# A nanobody against Tai4

The target is a T6SS amidase immunity protein of the Tai4 family, from Vibrionaceae.

Target sequence: MEIRRLVGSIGITLCSLSATASPLSTQSDEQLFKNFALASCIATYYKGSDVAKDAITAMQGYREFSELPLESFFEVSYLLEKDDMASYKSKNGSIIELAYCVDFSNSDGVKKLYAKAKSEL

Starting nanobody, numbered sequentially like the target: QVQLVESGGGSVQAGGSLRLSCAASGQTSSILVVGWFRQAPGKEREGVAALWIQFGITYYADSVKGRFTVSLDNAKNTVYLQMNSLKPEDTALYYCAAKLRGIEIESLRDFYLYWGQGTQVTVSA

Folding the sequences together gives this model.
């Protein structure tokens, strides 16, 4: 019998990496929240692409492994709507969405949302 | 401003199915999230499901996962809660609620500002 079910219920083994635990299960709530912010930004600004579809799937995973209130993750979308990407223009006036999204995930805004979510546990 | 009206509640025996509707009117294009909630007599109101409209992402409480499904009909501005394999423990007054863009909140307790009147679901053993 495969040990997967037993590890899930017993935690006997710090067990095979491939069989029993998602890589997401080892991330802190703070890291999960920052990664959620990155994924949601990519899903927003790369809408319709294969990477955006993958980002949407990632958002679900980062939320599922977090103990933070569900509504705190919805607040990231509101923060994105308020934010101004204009400062991320290249020399030719194009928006550099990837640079913005990486910085957004590390922004003071996301840090404040995380702190708010943590305080409301 | 939006208005939300639930319908589709009723009585059913355990193992049965019901579909609830949350019809939205008013500034419906501003709705970001629709949540389904329930409150049984003598209990606190609890979240059941949510739909993040922008991404089509759905969330479910553990107690209803695999049995309940949220869906959206954009043409009718209506969110549905399909409830299958109903149990007596699902008996409650069911509400839908909405978060709109452009509404700032100070506390996550105030996330949903617009609520329907509720529709009763009764599941007999």
């Amino acid at each position: 019998m495969e040990i997967r079910r037993l590890v899930g219920s017993i935690g006997i083994t710090l067990c095979s990496l491939s069989a029993t635990a998602s890589p997401l299960s080892t991330q802190s709530d703070e890291q999960l929240f920052k990664n959620f912010a990155l994924a949601s930004c990519i899903a927003t600004y790369y809408k319709g692409s294969d990477v955006a579809k993958d980002a949407i799937t990632a958002m679900q995973g980062y939320r599922e492994f977090s103990e933070l209130p569900l509504e705190s993750f919805f607040e990231v979308s509101y923060l994105l709507e308020k934010d101004d990407m204009a400062s991320y223009k290249s020399k030719n006036g194009s928006i550099i969405e990837l640079a913005y999204c990486v910085d957004f995930s590390n922004s003071d805004g996301v840090k404040k949302l995380y702190a708010k979510a943590k305080s409301e546990l | 401003q939006v208005q939300l009206v639930e319908s589709g509640g009723g009585s059913v025996q355990a193992g049965g199915s019901l579909r609830l509707s949350c019809a939205a009117s008013g500034q419906t294009s501003s709705i970001l999230v629709v949540g389904w909630f329930r409150q049984a007599p003598g209990k606190e109101r609890e979240g059941v499901a949510a739909l993040w409209i922008q991404f089509g992402i759905t969330y479910y409480a553990d107690s209803v996962k695999g049995r309940f499904t949220v869906s959206l009909d954009n043409a009718k501005n209506t969110v549905y809660l399909q409830m299958n394999s109903l149990k007596p423990e699902d008996t409650a007054l069911y509400y839908c609620a909405a978060k709109l863009r452009g509404i700032e909140i100070e506390s996550l307790r105030d996330f949903y500002l617009y609520w329907g009147q509720g529709t009763q679901v009764t599941v007999s053993a």

All structures and binding changes here are computed predictions, not measurements.

## CDR2 and CDR3 at the target's helices

How does the nanobody mutant W52F/F111H look for binding? Poor: predicted binding deteriorates sharply. In the parent, the design being mutated, CDR2's W52 lies against target F36, M59, F74 and S77, and CDR3's F111 against target E71, F74 and E75. The mutant cannot be placed reliably, and neither mutation can be singled out.

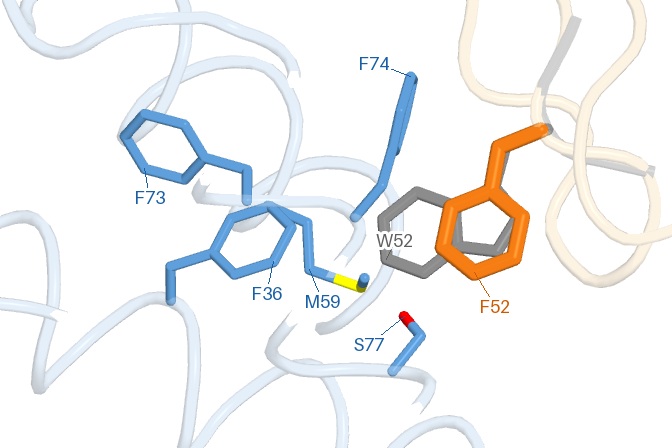
W52F near target F36, M59, F74 and S77, with the old side chain gray, the new one orange and target residues blue. Here and below, any dashes link polar atoms that lie close in one sampled model; the discussion ignores those that don't recur across predictions.

F55R/Y112E: keep or toss? Toss; modelled binding is far worse. CDR2's F55 covers the nonpolar target residues A43, I56 and M59, while CDR3's Y112 rests against target E71. No reliable complex emerges, but a charge on a greasy patch and an acid beside an acid could each be costly.

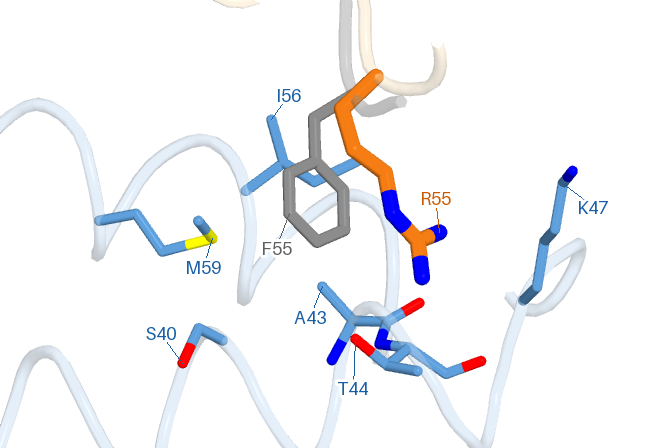
F55R, laid onto the parent's pose, near target A43, I56 and M59.

How would Y59W/R101N change the interaction with the target? It likely wouldn't. Tryptophan at binder position 59 keeps tyrosine's contacts with target R63 and L70 but loses F74. In CDR3, asparagine trades R101's salt bridge to target E81 for a hydrogen bond, so that charge pair seems dispensable here.

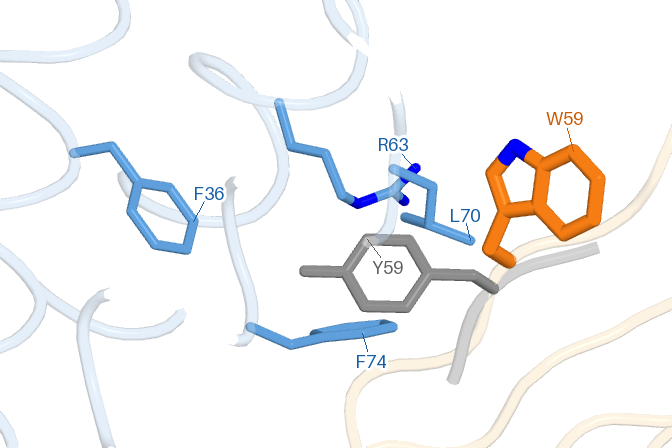
Y59W near target R63, L70 and F74.

## Around target F74, E75 and K116

How does F111S look for binding? Unremarkable, with predicted binding about the same. Serine gives up the ring's packing and only grazes target E71 and E75. The nanobody settles differently, its K99 reaching target F74 and its E106 forming a backbone hydrogen bond with target K116, which may compensate.

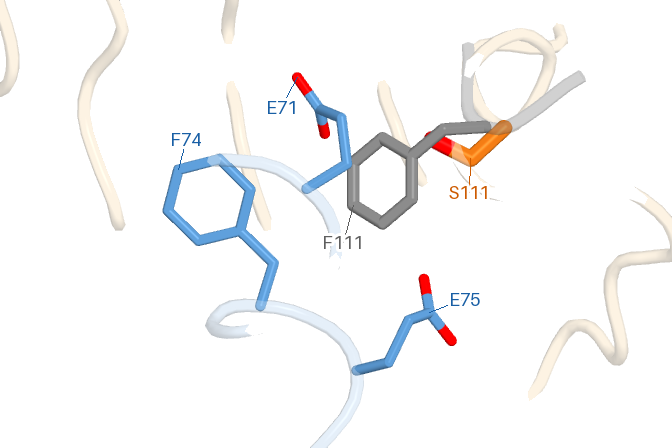
F111S near target E71, F74 and E75.

Is I105H one to keep? It could go either way, as modelled binding is essentially unaffected, so the parent stays. Histidine loses isoleucine's contact with target E75 but preserves the backbone hydrogen bond to target K116, which may matter more than the side chain.

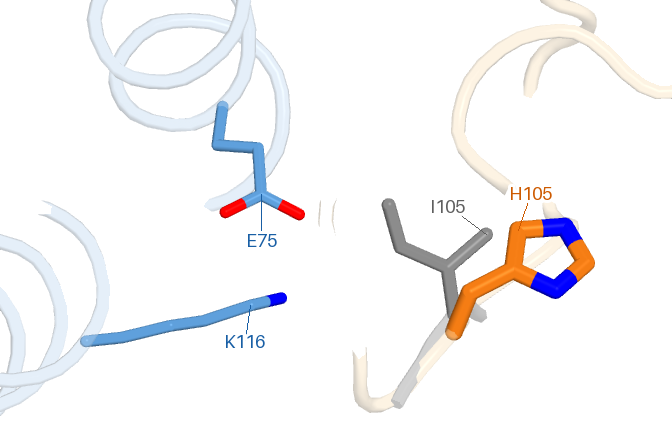
I105H near target E75 and K116.

What would V33T/Y112R do to the interaction? It would weaken it greatly, by prediction, leaving no dependable binding geometry. Threonine puts a hydroxyl where CDR1's V33 meets target F74, and arginine removes the ring beside target E71. Either charge at binder position 112 has now accompanied a large loss, though never alone.

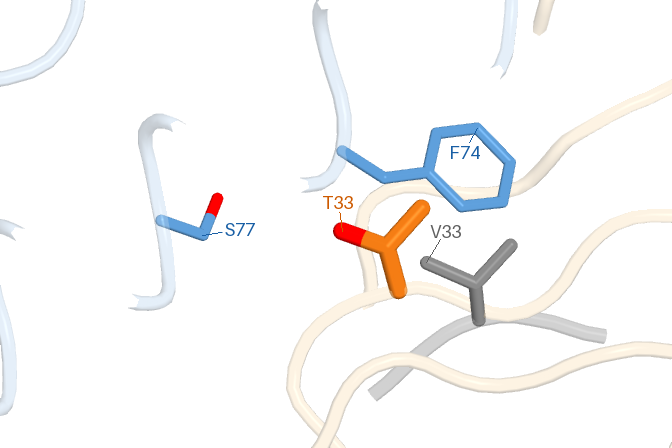
V33T near target F74 and S77.

How does G102A/S107G look? Poor; expected binding deteriorates, and the complex becomes uncertain. These CDR3 residues make only glancing contacts, G102 with target Y78 and S107 with target K116 and E120, which hardly explains the loss. Moving a glycine may alter the loop's preferred shape.

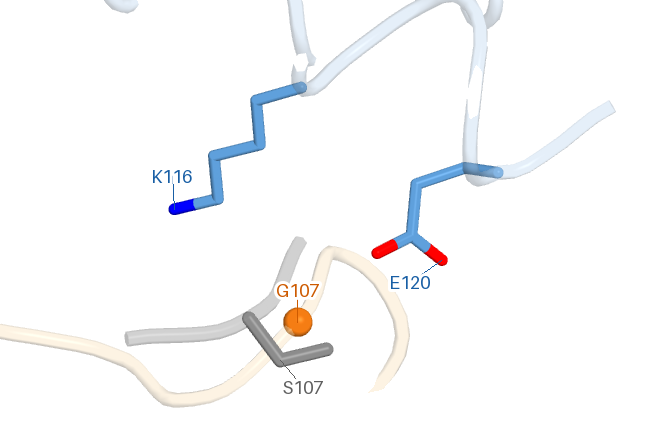
S107G near target K116 and E120.

## From target M59 across to Y78 and E120

F55Y/I57L: keep or toss? Either; predicted binding barely moves, and the parent stays. Tyrosine retains the contacts with target A43, I56 and M59 and adds a hydrogen bond to T44. Leucine, like isoleucine, meets target I56, M59 and Q60. The nanobody repositions, but similar chemistry seems to do similar work.

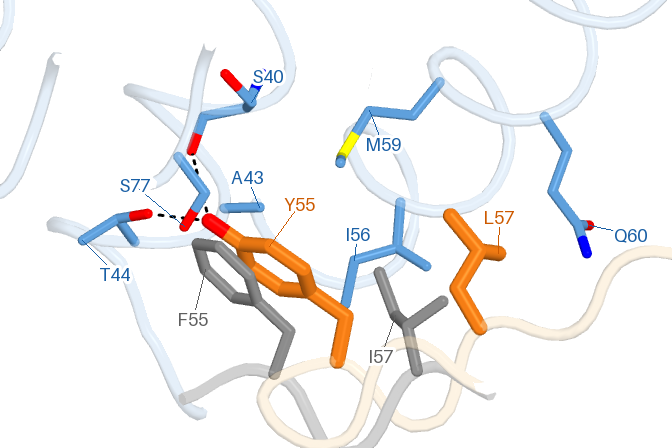
F55Y/I57L near target A43, T44, I56, M59 and Q60.

How would L32M/K99R change the interaction? It is predicted to strengthen it, and this mutant becomes the parent. In CDR1, L32 only brushed target E81, whereas flexible methionine lies against target Y78. In CDR3, K99 hardly reached target E75, whereas arginine forms a salt bridge with it. Either or both could account for the gain.

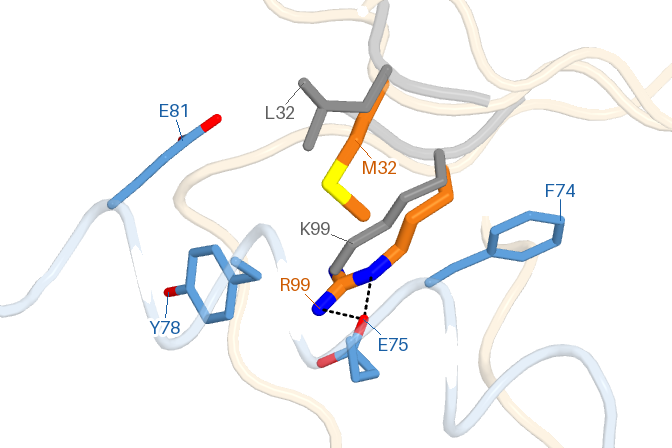
L32M/K99R near target E75, Y78 and E81.

How does R101P/S107E look for binding? Poor; modelled binding declines. Proline loses the salt bridge to target E81 and constrains the backbone. Glutamate loses the hydrogen bond that S107 makes to target E120 in this parent, and brings like charges near each other. Since asparagine was tolerated at position 101, the missing bridge alone is an unlikely explanation.

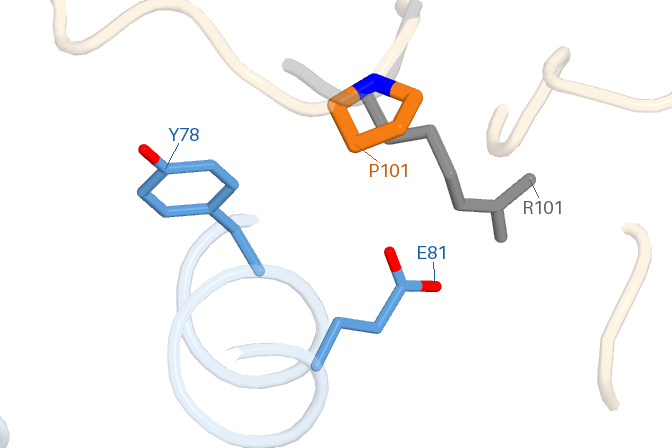
R101P near target Y78 and E81.

Keep or toss S107K/L108Y? Toss; predicted binding worsens. Lysine loses serine's hydrogen bond to target E120 despite its complementary charge. Tyrosine retains leucine's contacts with target E71, S72, K116, A117 and E120 and adds P69, but loses the backbone hydrogen bond to E120. The larger ring may fit less well.

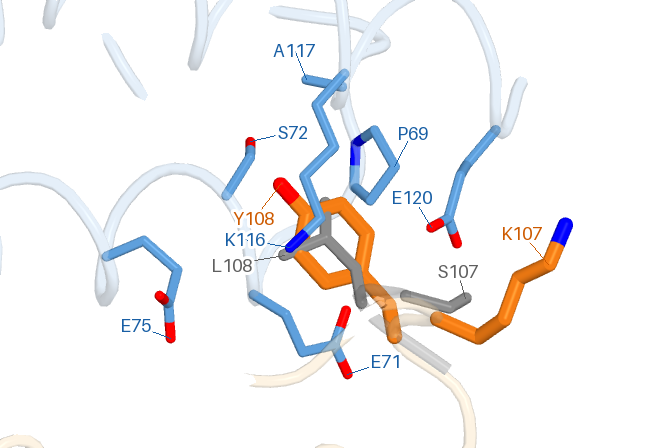
S107K/L108Y near target P69, E71, S72, K116 and E120.

How would R99P/E104N affect the interaction? The prediction is a severe weakening. Proline touches target F74 and Y78 but forfeits the salt bridge to E75. Asparagine loses E104's salt bridge to target K82 and its hold on Y78. The nanobody shifts and CDR2 sheds contacts, so lost charge pairs and a distorted loop are both plausible causes.

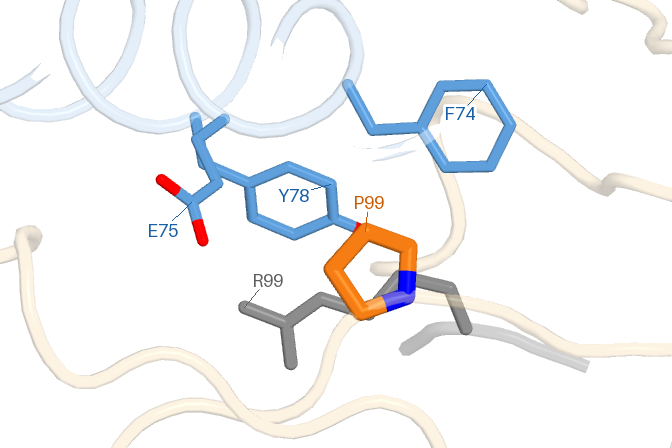
R99P near target F74, E75 and Y78.

How does F55W/S107R look? Poor, with computed binding weaker. Tryptophan keeps target M59 and reaches S77 but leaves A43 and I56, suggesting that a six-membered ring fits better. Arginine finds no lasting partner in place of serine's hydrogen bond to target E120.

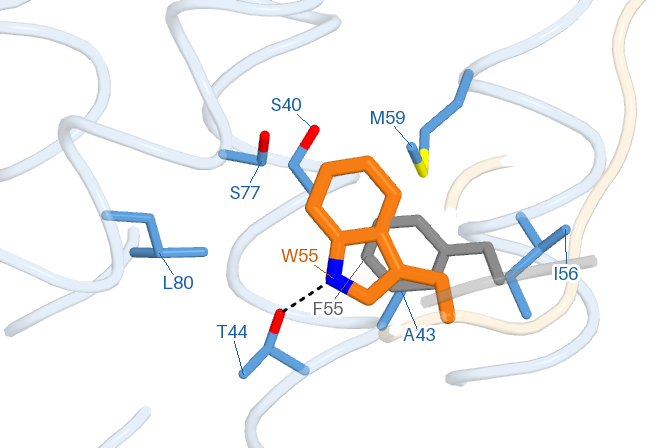
F55W near target A43, I56, M59 and S77.

## The patch at target F36, M59 and F74, and the CDR3 edge

W52L/L113N: keep or toss? Keep; predicted binding improves, making this the parent. Leucine holds only target F74, giving up tryptophan's F36, M59 and S77, and binder position 113 makes no consistent contact before or after. Those changes don't explain the gain. The interface may settle better, since binder I57 now meets target M59 and binder G102 forms a backbone hydrogen bond with target Y78.

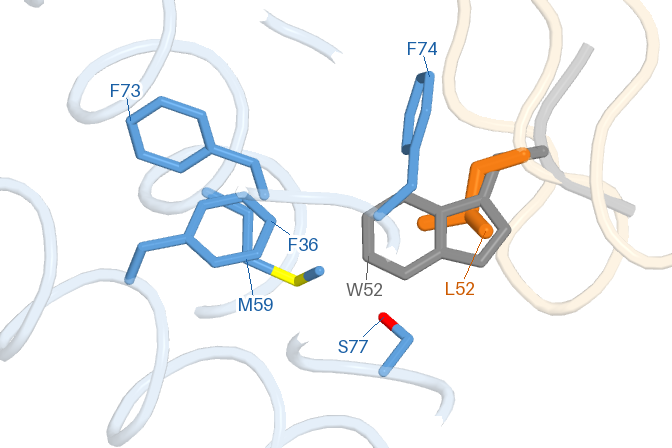
W52L near target F36, M59, F74 and S77.

How would I57F change the interaction? It is expected to strengthen it, and the mutation is carried forward. Isoleucine touched target I56, M59 and Q60. Phenylalanine leaves I56 but adds target F36, R63 and F74. Its ring plausibly fills hydrophobic space vacated by the binder's W52.

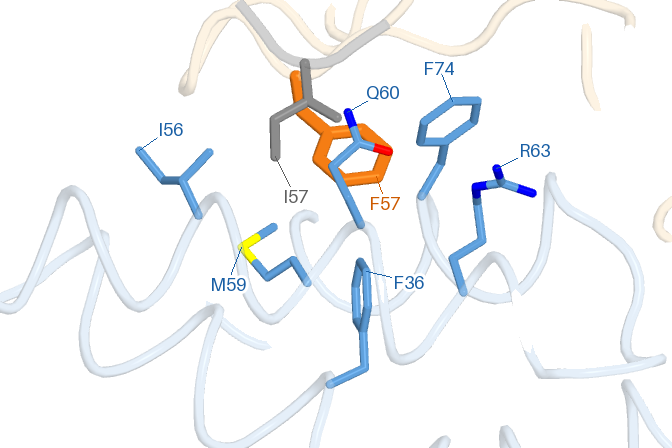
I57F near target F36, M59, Q60, R63 and F74.

How does S107K/F111L look for binding? Unremarkable: the prediction is about level, and the parent stays. Leucine preserves the ring's contacts with target E71, F74 and E75. Lysine again loses the hydrogen bond to target E120, so that bond appears not to be essential.

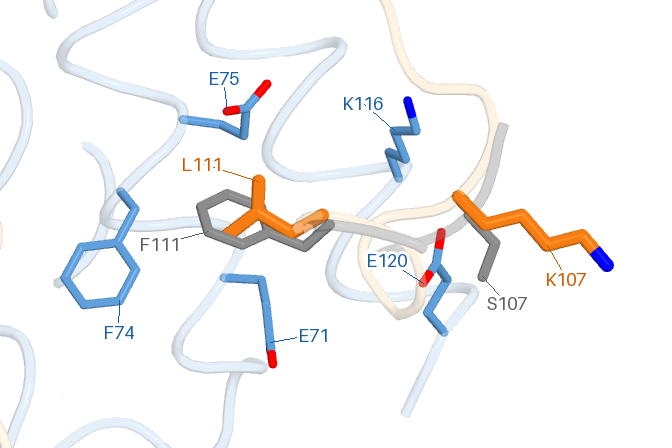
S107K/F111L near target E71, F74, E75, K116 and E120.

F57G: keep or toss? Toss; modelled binding falls steeply. Glycine abandons target F36, M59, R63 and F74 and only skims Q60. Nearby hydrogen bonds, from binder Q54 to target S77 and from binder T58 to target Q60, also disappear. The ring probably both covers the patch and steadies CDR2.

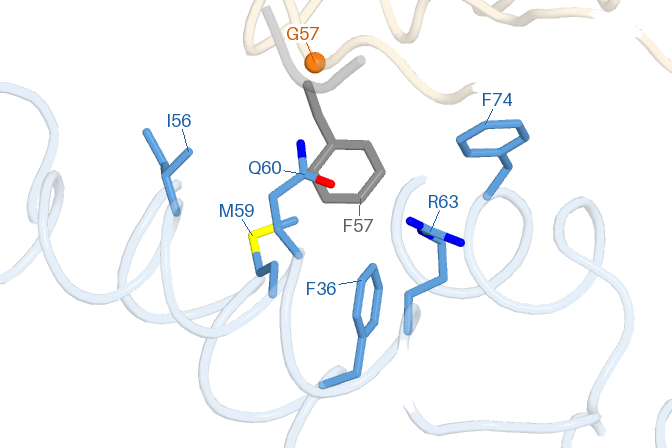
F57G near target F36, M59, Q60, R63 and F74.

## What the target wants

The best design carries L32M/W52L/I57F/K99R/L113N and is predicted to bind far better than the starting nanobody.

Its sequence: QVQLVESGGGSVQAGGSLRLSCAASGQTSSIMVVGWFRQAPGKEREGVAALLIQFGFTYYADSVKGRFTVSLDNAKNTVYLQMNSLKPEDTALYYCAARLRGIEIESLRDFYNYWGQGTQVTVSA

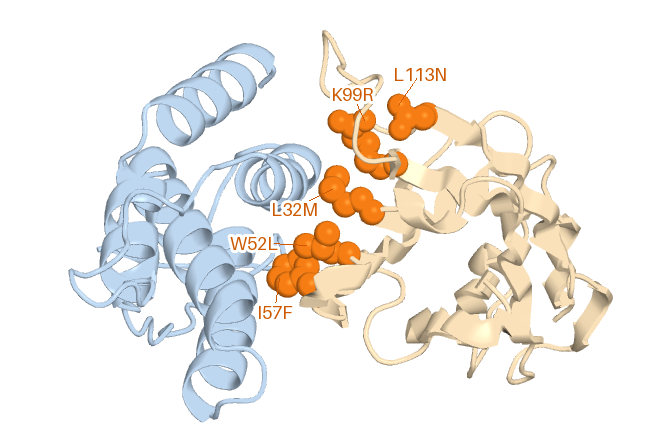
The final complex, with the target pale blue, the nanobody pale orange and side chains that differ from the start as orange spheres.

The predictions favor hydrophobic cover for target F36, M59 and F74. The clearest evidence is at binder position 57, where phenylalanine beats isoleucine and glycine alongside L52. Binder V33 and A50 also meet target F74, while phenylalanine or tyrosine at position 55 suits target A43, I56 and M59.

Beside that patch, they favor matched charges, with binder R99 facing target E75 and binder E104 facing target K82, plus binder M32 against target Y78. These were tested only in pairs. Binder L108 lies near target E120, where S107 supplies a hydrogen bond. Positions 105 and 111 tolerate some variety.

They disfavor emptying binder position 57. With less certainty, since each came with a second mutation, they also disfavor proline at 99 or 101, charge at 55 or 112, and larger rings at 55 or 108.